Student: This site on a Basidiomycota glutathione peroxidase mixes charged side chains, exposed backbone groups and a few rings. How can a helical minibinder satisfy the polar groups while covering the greasy ones?

The target sequence is MTSEEIKKKVEDAINDHAIVAFTKSHCPYCKATKKTFEELNKEIHVVELDQCEDGAEIQAYLKTKTGQGTVPNIFIHQNHIGGNSDLQKLKEEGELLKMFH

The starting binder is SSSPAAIAAARAKMDKLEEVMVAEMLRAKAYYMKQAKKNGNALTEMKFKLMDLMEKLRNKIDDIIEEEGITDDEIIDELIKEHLDRAKKKVEQ

Predicted complex (target, then binder):
Amino acid sequence: MTSEEIKKKVEDAINDHAIVAFTKSHCPYCKATKKTFEELNKEIHVVELDQCEDGAEIQAYLKTKTGQGTVPNIFIHQNHIGGNSDLQKLKEEGELLKMFH
Amino acid sequence: SSSPAAIAAARAKMDKLEEVMVAEMLRAKAYYMKQAKKNGNALTEMKFKLMDLMEKLRNKIDDIIEEEGITDDEIIDELIKEHLDRAKKKVEQ
Repeated sequence: MTSEEIKKKVEDAINDHAIVAFTKSHCPYCKATKKTFEELNKEIHVVELDQCEDGAEIQAYLKTKTGQGTVPNIFIHQNHIGGNSDLQKLKEEGELLKMFH
Repeated sequence: SSSPAAIAAARAKMDKLEEVMVAEMLRAKAYYMKQAKKNGNALTEMKFKLMDLMEKLRNKIDDIIEEEGITDDEIIDELIKEHLDRAKKKVEQ
């Protein structure tokens, strides 16, 4: 895919879903992220980067967009949350539920 | 699937990465344990800092897997589990 097609694919995923996580299948921290949203009864859209042909290009674009090259890479209502440690911190601080408005 | 030579090279790089990351985690732990004498939320900050460093270790393992060309899912799962479990144990002792 071209770089403009990669950008569109990523932006569409972020814009079309309330909660998006970019993940990899061999990642316990991605599993922890999914479990957190499951426990809150929140639907999450998952893009598994190691299961798609353009996953490396998507990950590179996310690093350019957000400064974060790591997975999980989490967005709630188009706001960049960060990784699993950032999500768990928001949850413990009582700030996570506020993000769903 | 992946050759024994590629797996051995990956393990050597991951052992070194683990050592570097464990040292960083132990420095963070020492810092926050010292701060806990003065600051009631230092242990909470330590928890999230250590979680962040473990996440970074996991992600840096991916760089090594890609570099060495390892594609066997069962080998990948074992390498990840081995190094994460070992790092966690070294930091918790």

Tutor: The binding effects and structures we discuss all come from calculation, not experiment. The binder's second helix does much of the work. Its K47, F48, M51 and D52 meet the target helix running from S85 to E92, while its E55, R58, N59 and D62 reach the region around target Y29 and nearby loops. The third helix gathers around target H26 and P28.

Student: What does E45S/F48M/D73Q do to the binder?

Tutor: It is predicted to impair binding severely, and no reliable bound arrangement emerges. In the starting design, F48 rests against target Q88, K89 and E92, D73 hydrogen-bonds to target H26, and E45 only grazes target K89. Trading a broad ring for flexible methionine may be costly, but three simultaneous replacements leave the cause open. We keep the starting design.

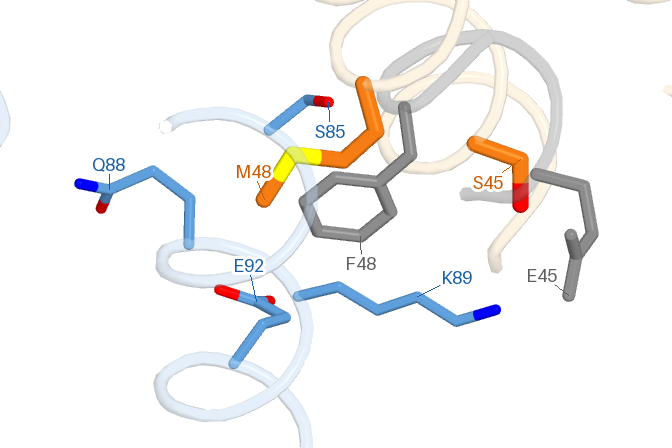
F48M and E45S near target S85, Q88, K89 and E92, with old side chains gray, new ones orange and target residues blue. These views use one predicted model apiece and draw its polar contacts as dashes; some don't hold up in repeat predictions, and the text doesn't count them.

Student: And T44R?

Tutor: Predicted affinity is higher. Threonine hardly reaches target E92, whereas arginine lies against it. A long, positive side chain plausibly suits this acidic end of the target helix, although the contact is packing rather than a salt bridge. Binder D77 also settles against target H26, and the gain comes despite binder E45 approaching the like-charged target E93. This candidate becomes the current lead.

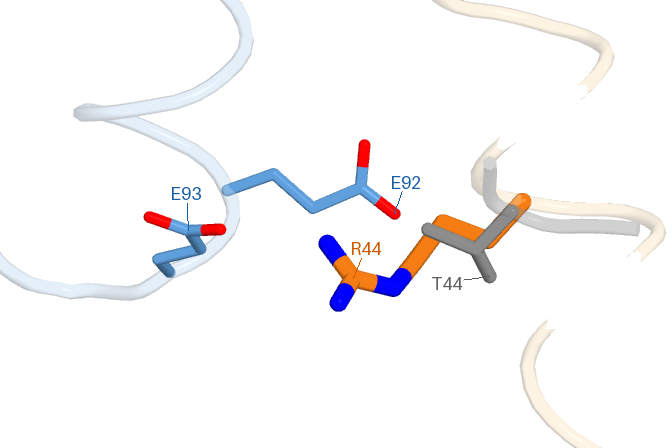
T44R beside target E92 and E93.

Student: What happens when K47E/D52E/I76M is added?

Tutor: That is predicted to diminish binding greatly, leaving no trustworthy placement. In the current lead, K47 forms a salt bridge with target E92, D52 just brushes target S85, and I76 leans on target H26. Reversing the charge at 47 would turn attraction into repulsion, a likely culprit, though it isn't tested alone.

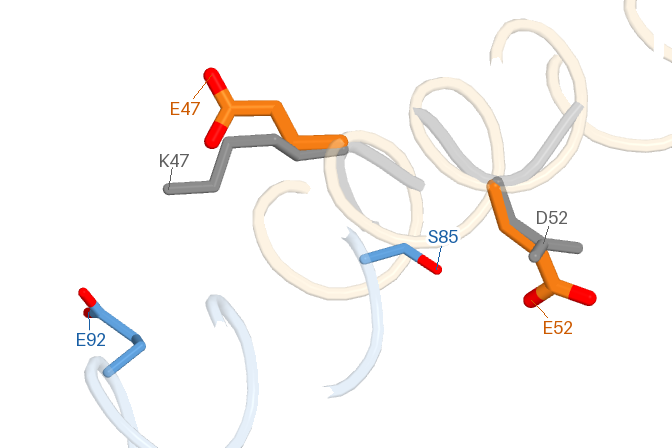
D52E and K47E with target S85 and E92.

Student: How about E55Q alone?

Tutor: Predicted affinity is far lower, with no dependable bound structure. Binder E55 nestles against target Y29 and N84 and hydrogen-bonds to the backbone of N84 and S85. Backbone NH groups at the start of a helix make a good seat for a carboxylate. Glutamine has nearly the same shape but is neutral, so the charge and its paired accepting oxygens seem to matter.

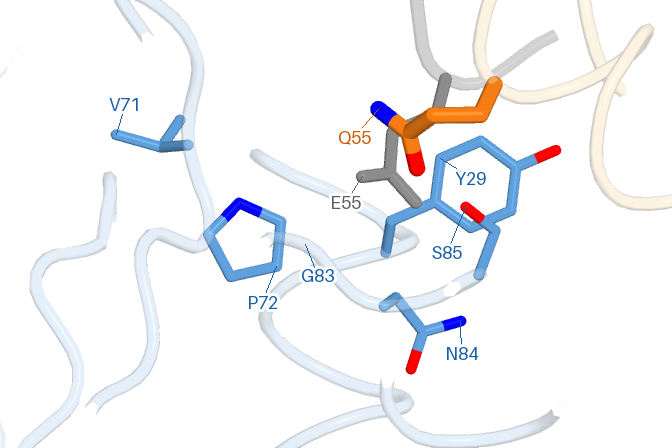
E55Q among target Y29, G83, N84 and S85.

Student: What about E55W?

Tutor: It too is predicted to impair binding heavily, and the binder finds no convincing position. Tryptophan offers plenty of surface, but its bulky ring cannot accept the backbone hydrogen bonds that glutamate does.

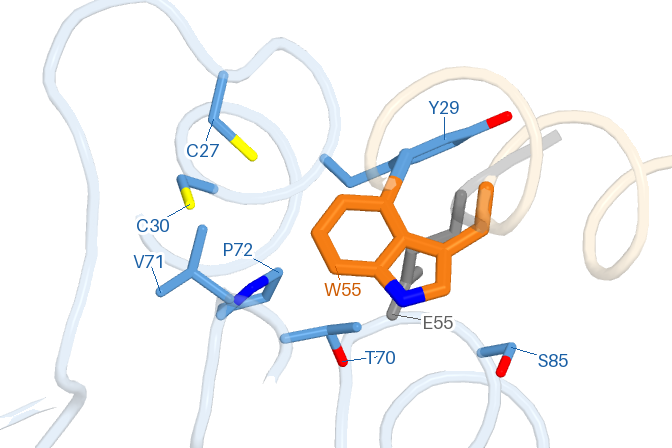
E55W with target C27, Y29, V71 and S85.

Student: And A6S, in the first helix?

Tutor: Predicted affinity is essentially unchanged. Neither alanine nor serine keeps any contact with the target. A salt bridge appears between binder R44 and target E93, but brings no evident benefit, so the current lead stays.

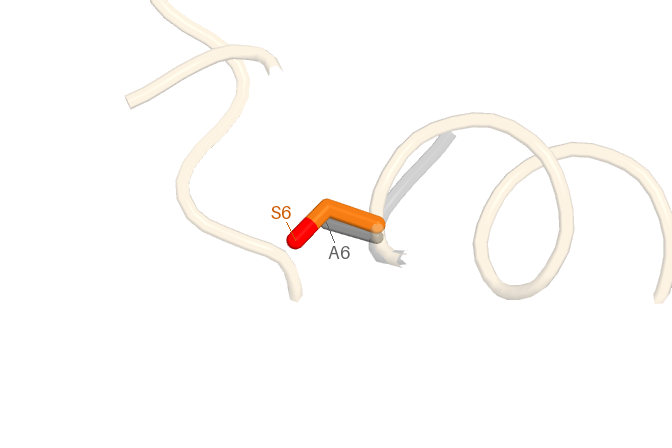
A6S, with no target residue near enough to be drawn.

Student: What does E55R give?

Tutor: Much lower predicted affinity, again without a credible complex. Arginine is positive and donates hydrogen bonds, where the backbone of target N84 and S85 appears to want an acceptor. The neutral, aromatic and positive replacements all point to a need for the carboxylate.

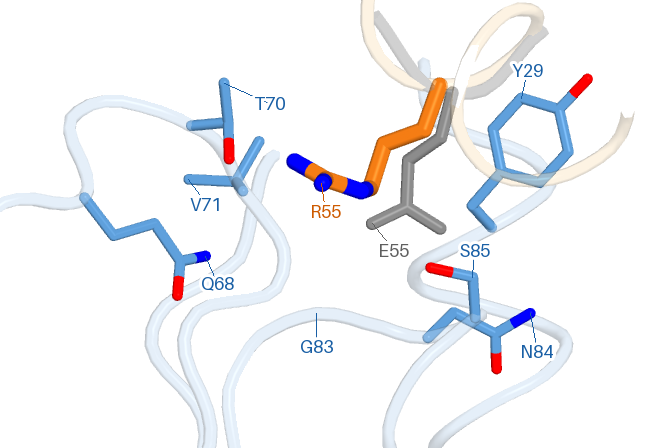
E55R, laid onto the earlier design's pose, near target Y29, G83, N84 and S85.

Student: How does R44S/N59E/L84N fare?

Tutor: The combination is predicted to diminish binding sharply, and its placement is uncertain. In the current lead, R44 contacts target E92, L84 covers target P28, and N59 sits against target T70 while hydrogen-bonding to the V71 backbone. Serine shortens the reach, asparagine is less greasy than leucine, and glutamate cannot donate a hydrogen bond. Any of these could contribute.

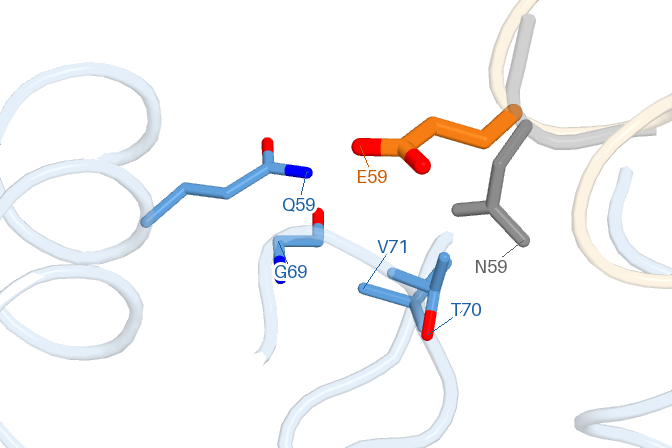
N59E near target G69, T70 and V71.

Student: What about D73Y?

Tutor: Predicted affinity is lower. Tyrosine still touches target H26, but without aspartate's hydrogen bond. Binder I76 and I80 also lose their contacts with that histidine, and R44 leaves target E92. The large ring may disturb how the binder sits, so we can't simply blame the missing bond.

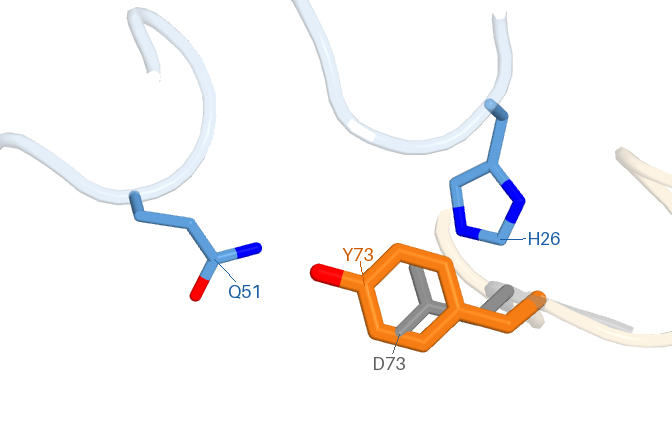
D73Y with target H26 and Q51.

Student: And M51Q?

Tutor: That is predicted to impair binding. Methionine fits against target S85 and Q88, whereas glutamine scarcely meets them, and binder R44 loses its contact with target E92. Although both neighbors are polar, this spot seems to favor a pliable, nonpolar side chain that fills the space between the helices.

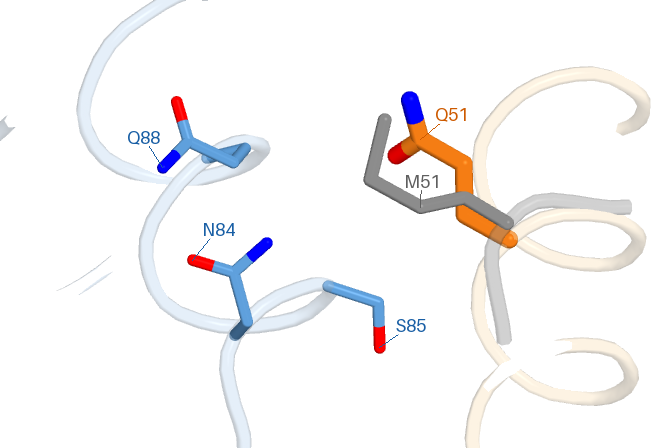
M51Q beside target N84, S85 and Q88.

Student: What happens with N59H?

Tutor: Predicted affinity is far lower, and no bound geometry can be trusted. Asparagine's small amide fits by target T70 and bonds to the V71 backbone. Histidine can form hydrogen bonds too, but its larger, rigid ring probably cannot present them in the same place.

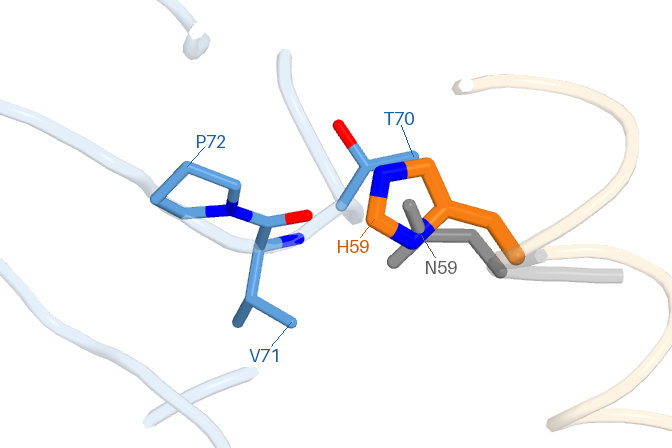
N59H near target T70, V71 and P72.

Student: How about A23E/R44K/I76K?

Tutor: The set is predicted to diminish binding. Binder position 23 stays clear of the target either way. K44 keeps the positive charge yet only skims target E92. K76 gives up isoleucine's contact with target H26, and binder D73 lets go of that histidine too. Both ends of the interface loosen, so no single replacement can be blamed.

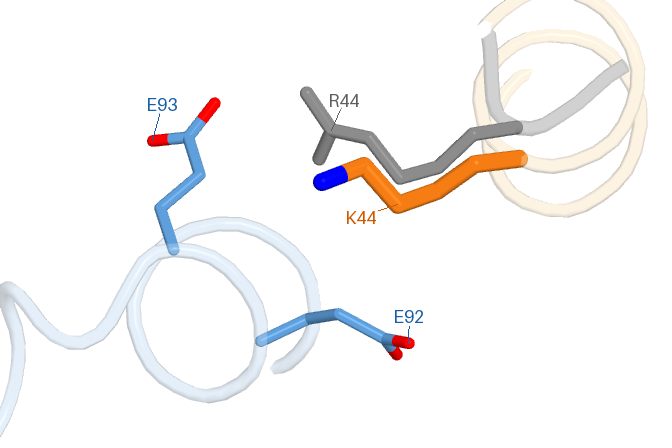
R44K with target E92 and E93.

Student: And R44M/D62N/D77N?

Tutor: It is predicted to impair binding greatly, with no well-defined complex. Three charges disappear: R44 beside target E92, D62 in a salt bridge with target K24, and D77, which hydrogen-bonds to target H26. Charge pairing may help orient the binder, but the individual effects can't be separated.

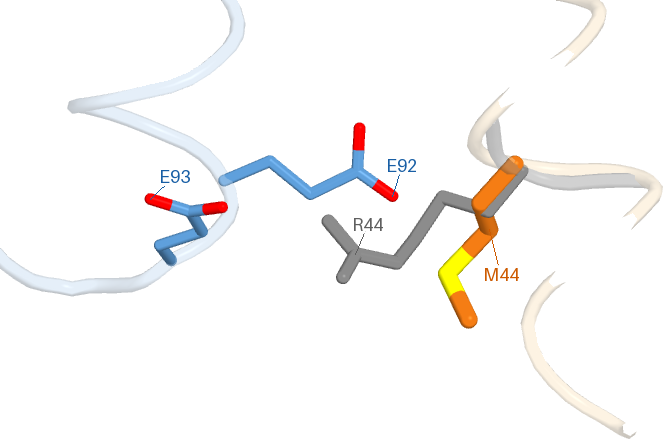
R44M, laid onto the earlier design's pose, near target E92 and E93.

Student: What does E24R/A28V/R58Y do?

Tutor: It is predicted to boost binding substantially. Binder positions 24 and 28 make no lasting target contact before or after. R58 hydrogen-bonds to the backbone of target H26 and touches C27 and Y29. Y58 gives up that bond but spreads across C27, P28 and Y29, a largely nonpolar patch that should suit an aromatic ring.

Nearby, binder E66 gains a salt bridge with target K24, I80 reaches target P28, and L84 shifts from P28 to Y29, while D77 lies less closely against H26. Tyrosine is the most visible explanation, but the two first-helix replacements could contribute indirectly. All three carry forward with T44R in the current lead.

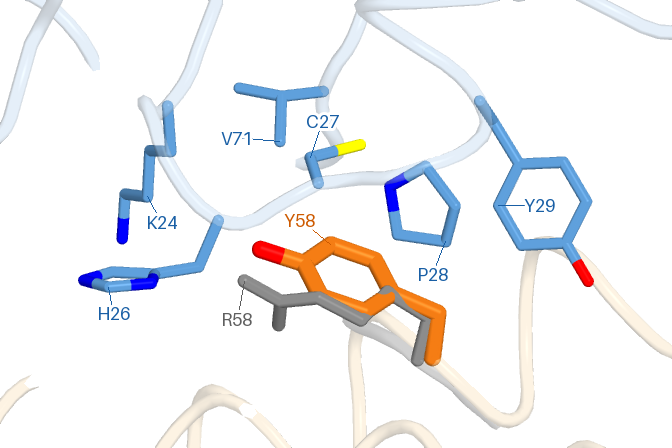
R58Y with target H26, C27, P28 and Y29.

Student: From there, what about E45W/M54I/N59L?

Tutor: Predicted affinity is much lower. Position 45 stays off the target, and I54 meets target Y29 more fully than methionine does. L59 still touches target T70 but cannot hydrogen-bond to the V71 backbone. Binder E55 also rearranges, gaining other contacts with target N84 and S85 while losing its bond to the N84 backbone and its contact with G83. Added nonpolar contact apparently doesn't make up for those backbone bonds, though the replacements aren't separated here.

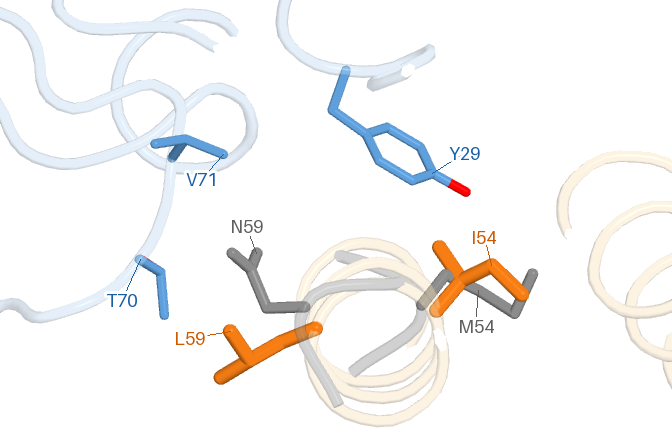
N59L and M54I near target Y29, T70 and V71.

Student: And D73N?

Tutor: It is predicted to leave binding about the same, even though asparagine loses both the hydrogen bond and the close contact with target H26. That bond therefore looks dispensable in this design, which fits the idea that tyrosine's problem is bulk. The current lead keeps D73.

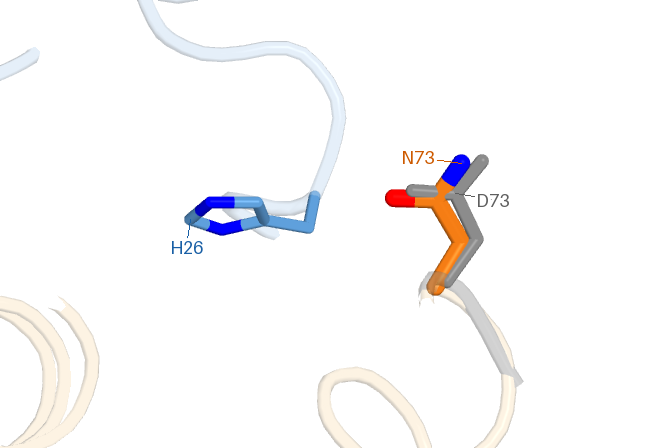
D73N beside target H26.

Student: Which design comes out best overall?

Tutor: The one carrying E24R/A28V/T44R/R58Y. Its predicted affinity is far higher than the starting binder's, and its interface is modelled with confidence.

Its sequence is SSSPAAIAAARAKMDKLEEVMVARMLRVKAYYMKQAKKNGNALREMKFKLMDLMEKLYNKIDDIIEEEGITDDEIIDELIKEHLDRAKKKVEQ

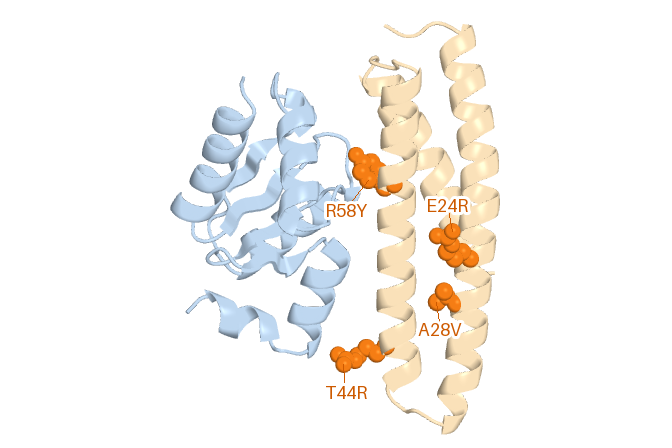
The whole final complex, with the target pale blue, the binder pale orange and side chains that differ from the start as orange spheres.

Student: So what does this target want from a binder?

Tutor: The predictions favor precise polar contacts in the center: glutamate at binder position 55 for the backbone of target N84 and S85, and asparagine at 59 for the V71 backbone. Beside them, they favor nonpolar methionine at 51 against target S85 and Q88, and arginine at 44 against target E92.

Other preferences rest on grouped replacements or contacts alone, so they are less certain. These include tyrosine at 58 over target C27, P28 and Y29, phenylalanine at 48 along the target helix, and nonpolar residues at 76, 80 and 84 around target H26, P28 and Y29. A positive side chain at 47 complements target E92, as acids at 62 and 66 complement target K24.

The predictions argue against removing the carboxylate at 55, putting a ring or a nonpolar side chain at 59, making 51 polar, crowding 73, or placing an acid opposite target E92.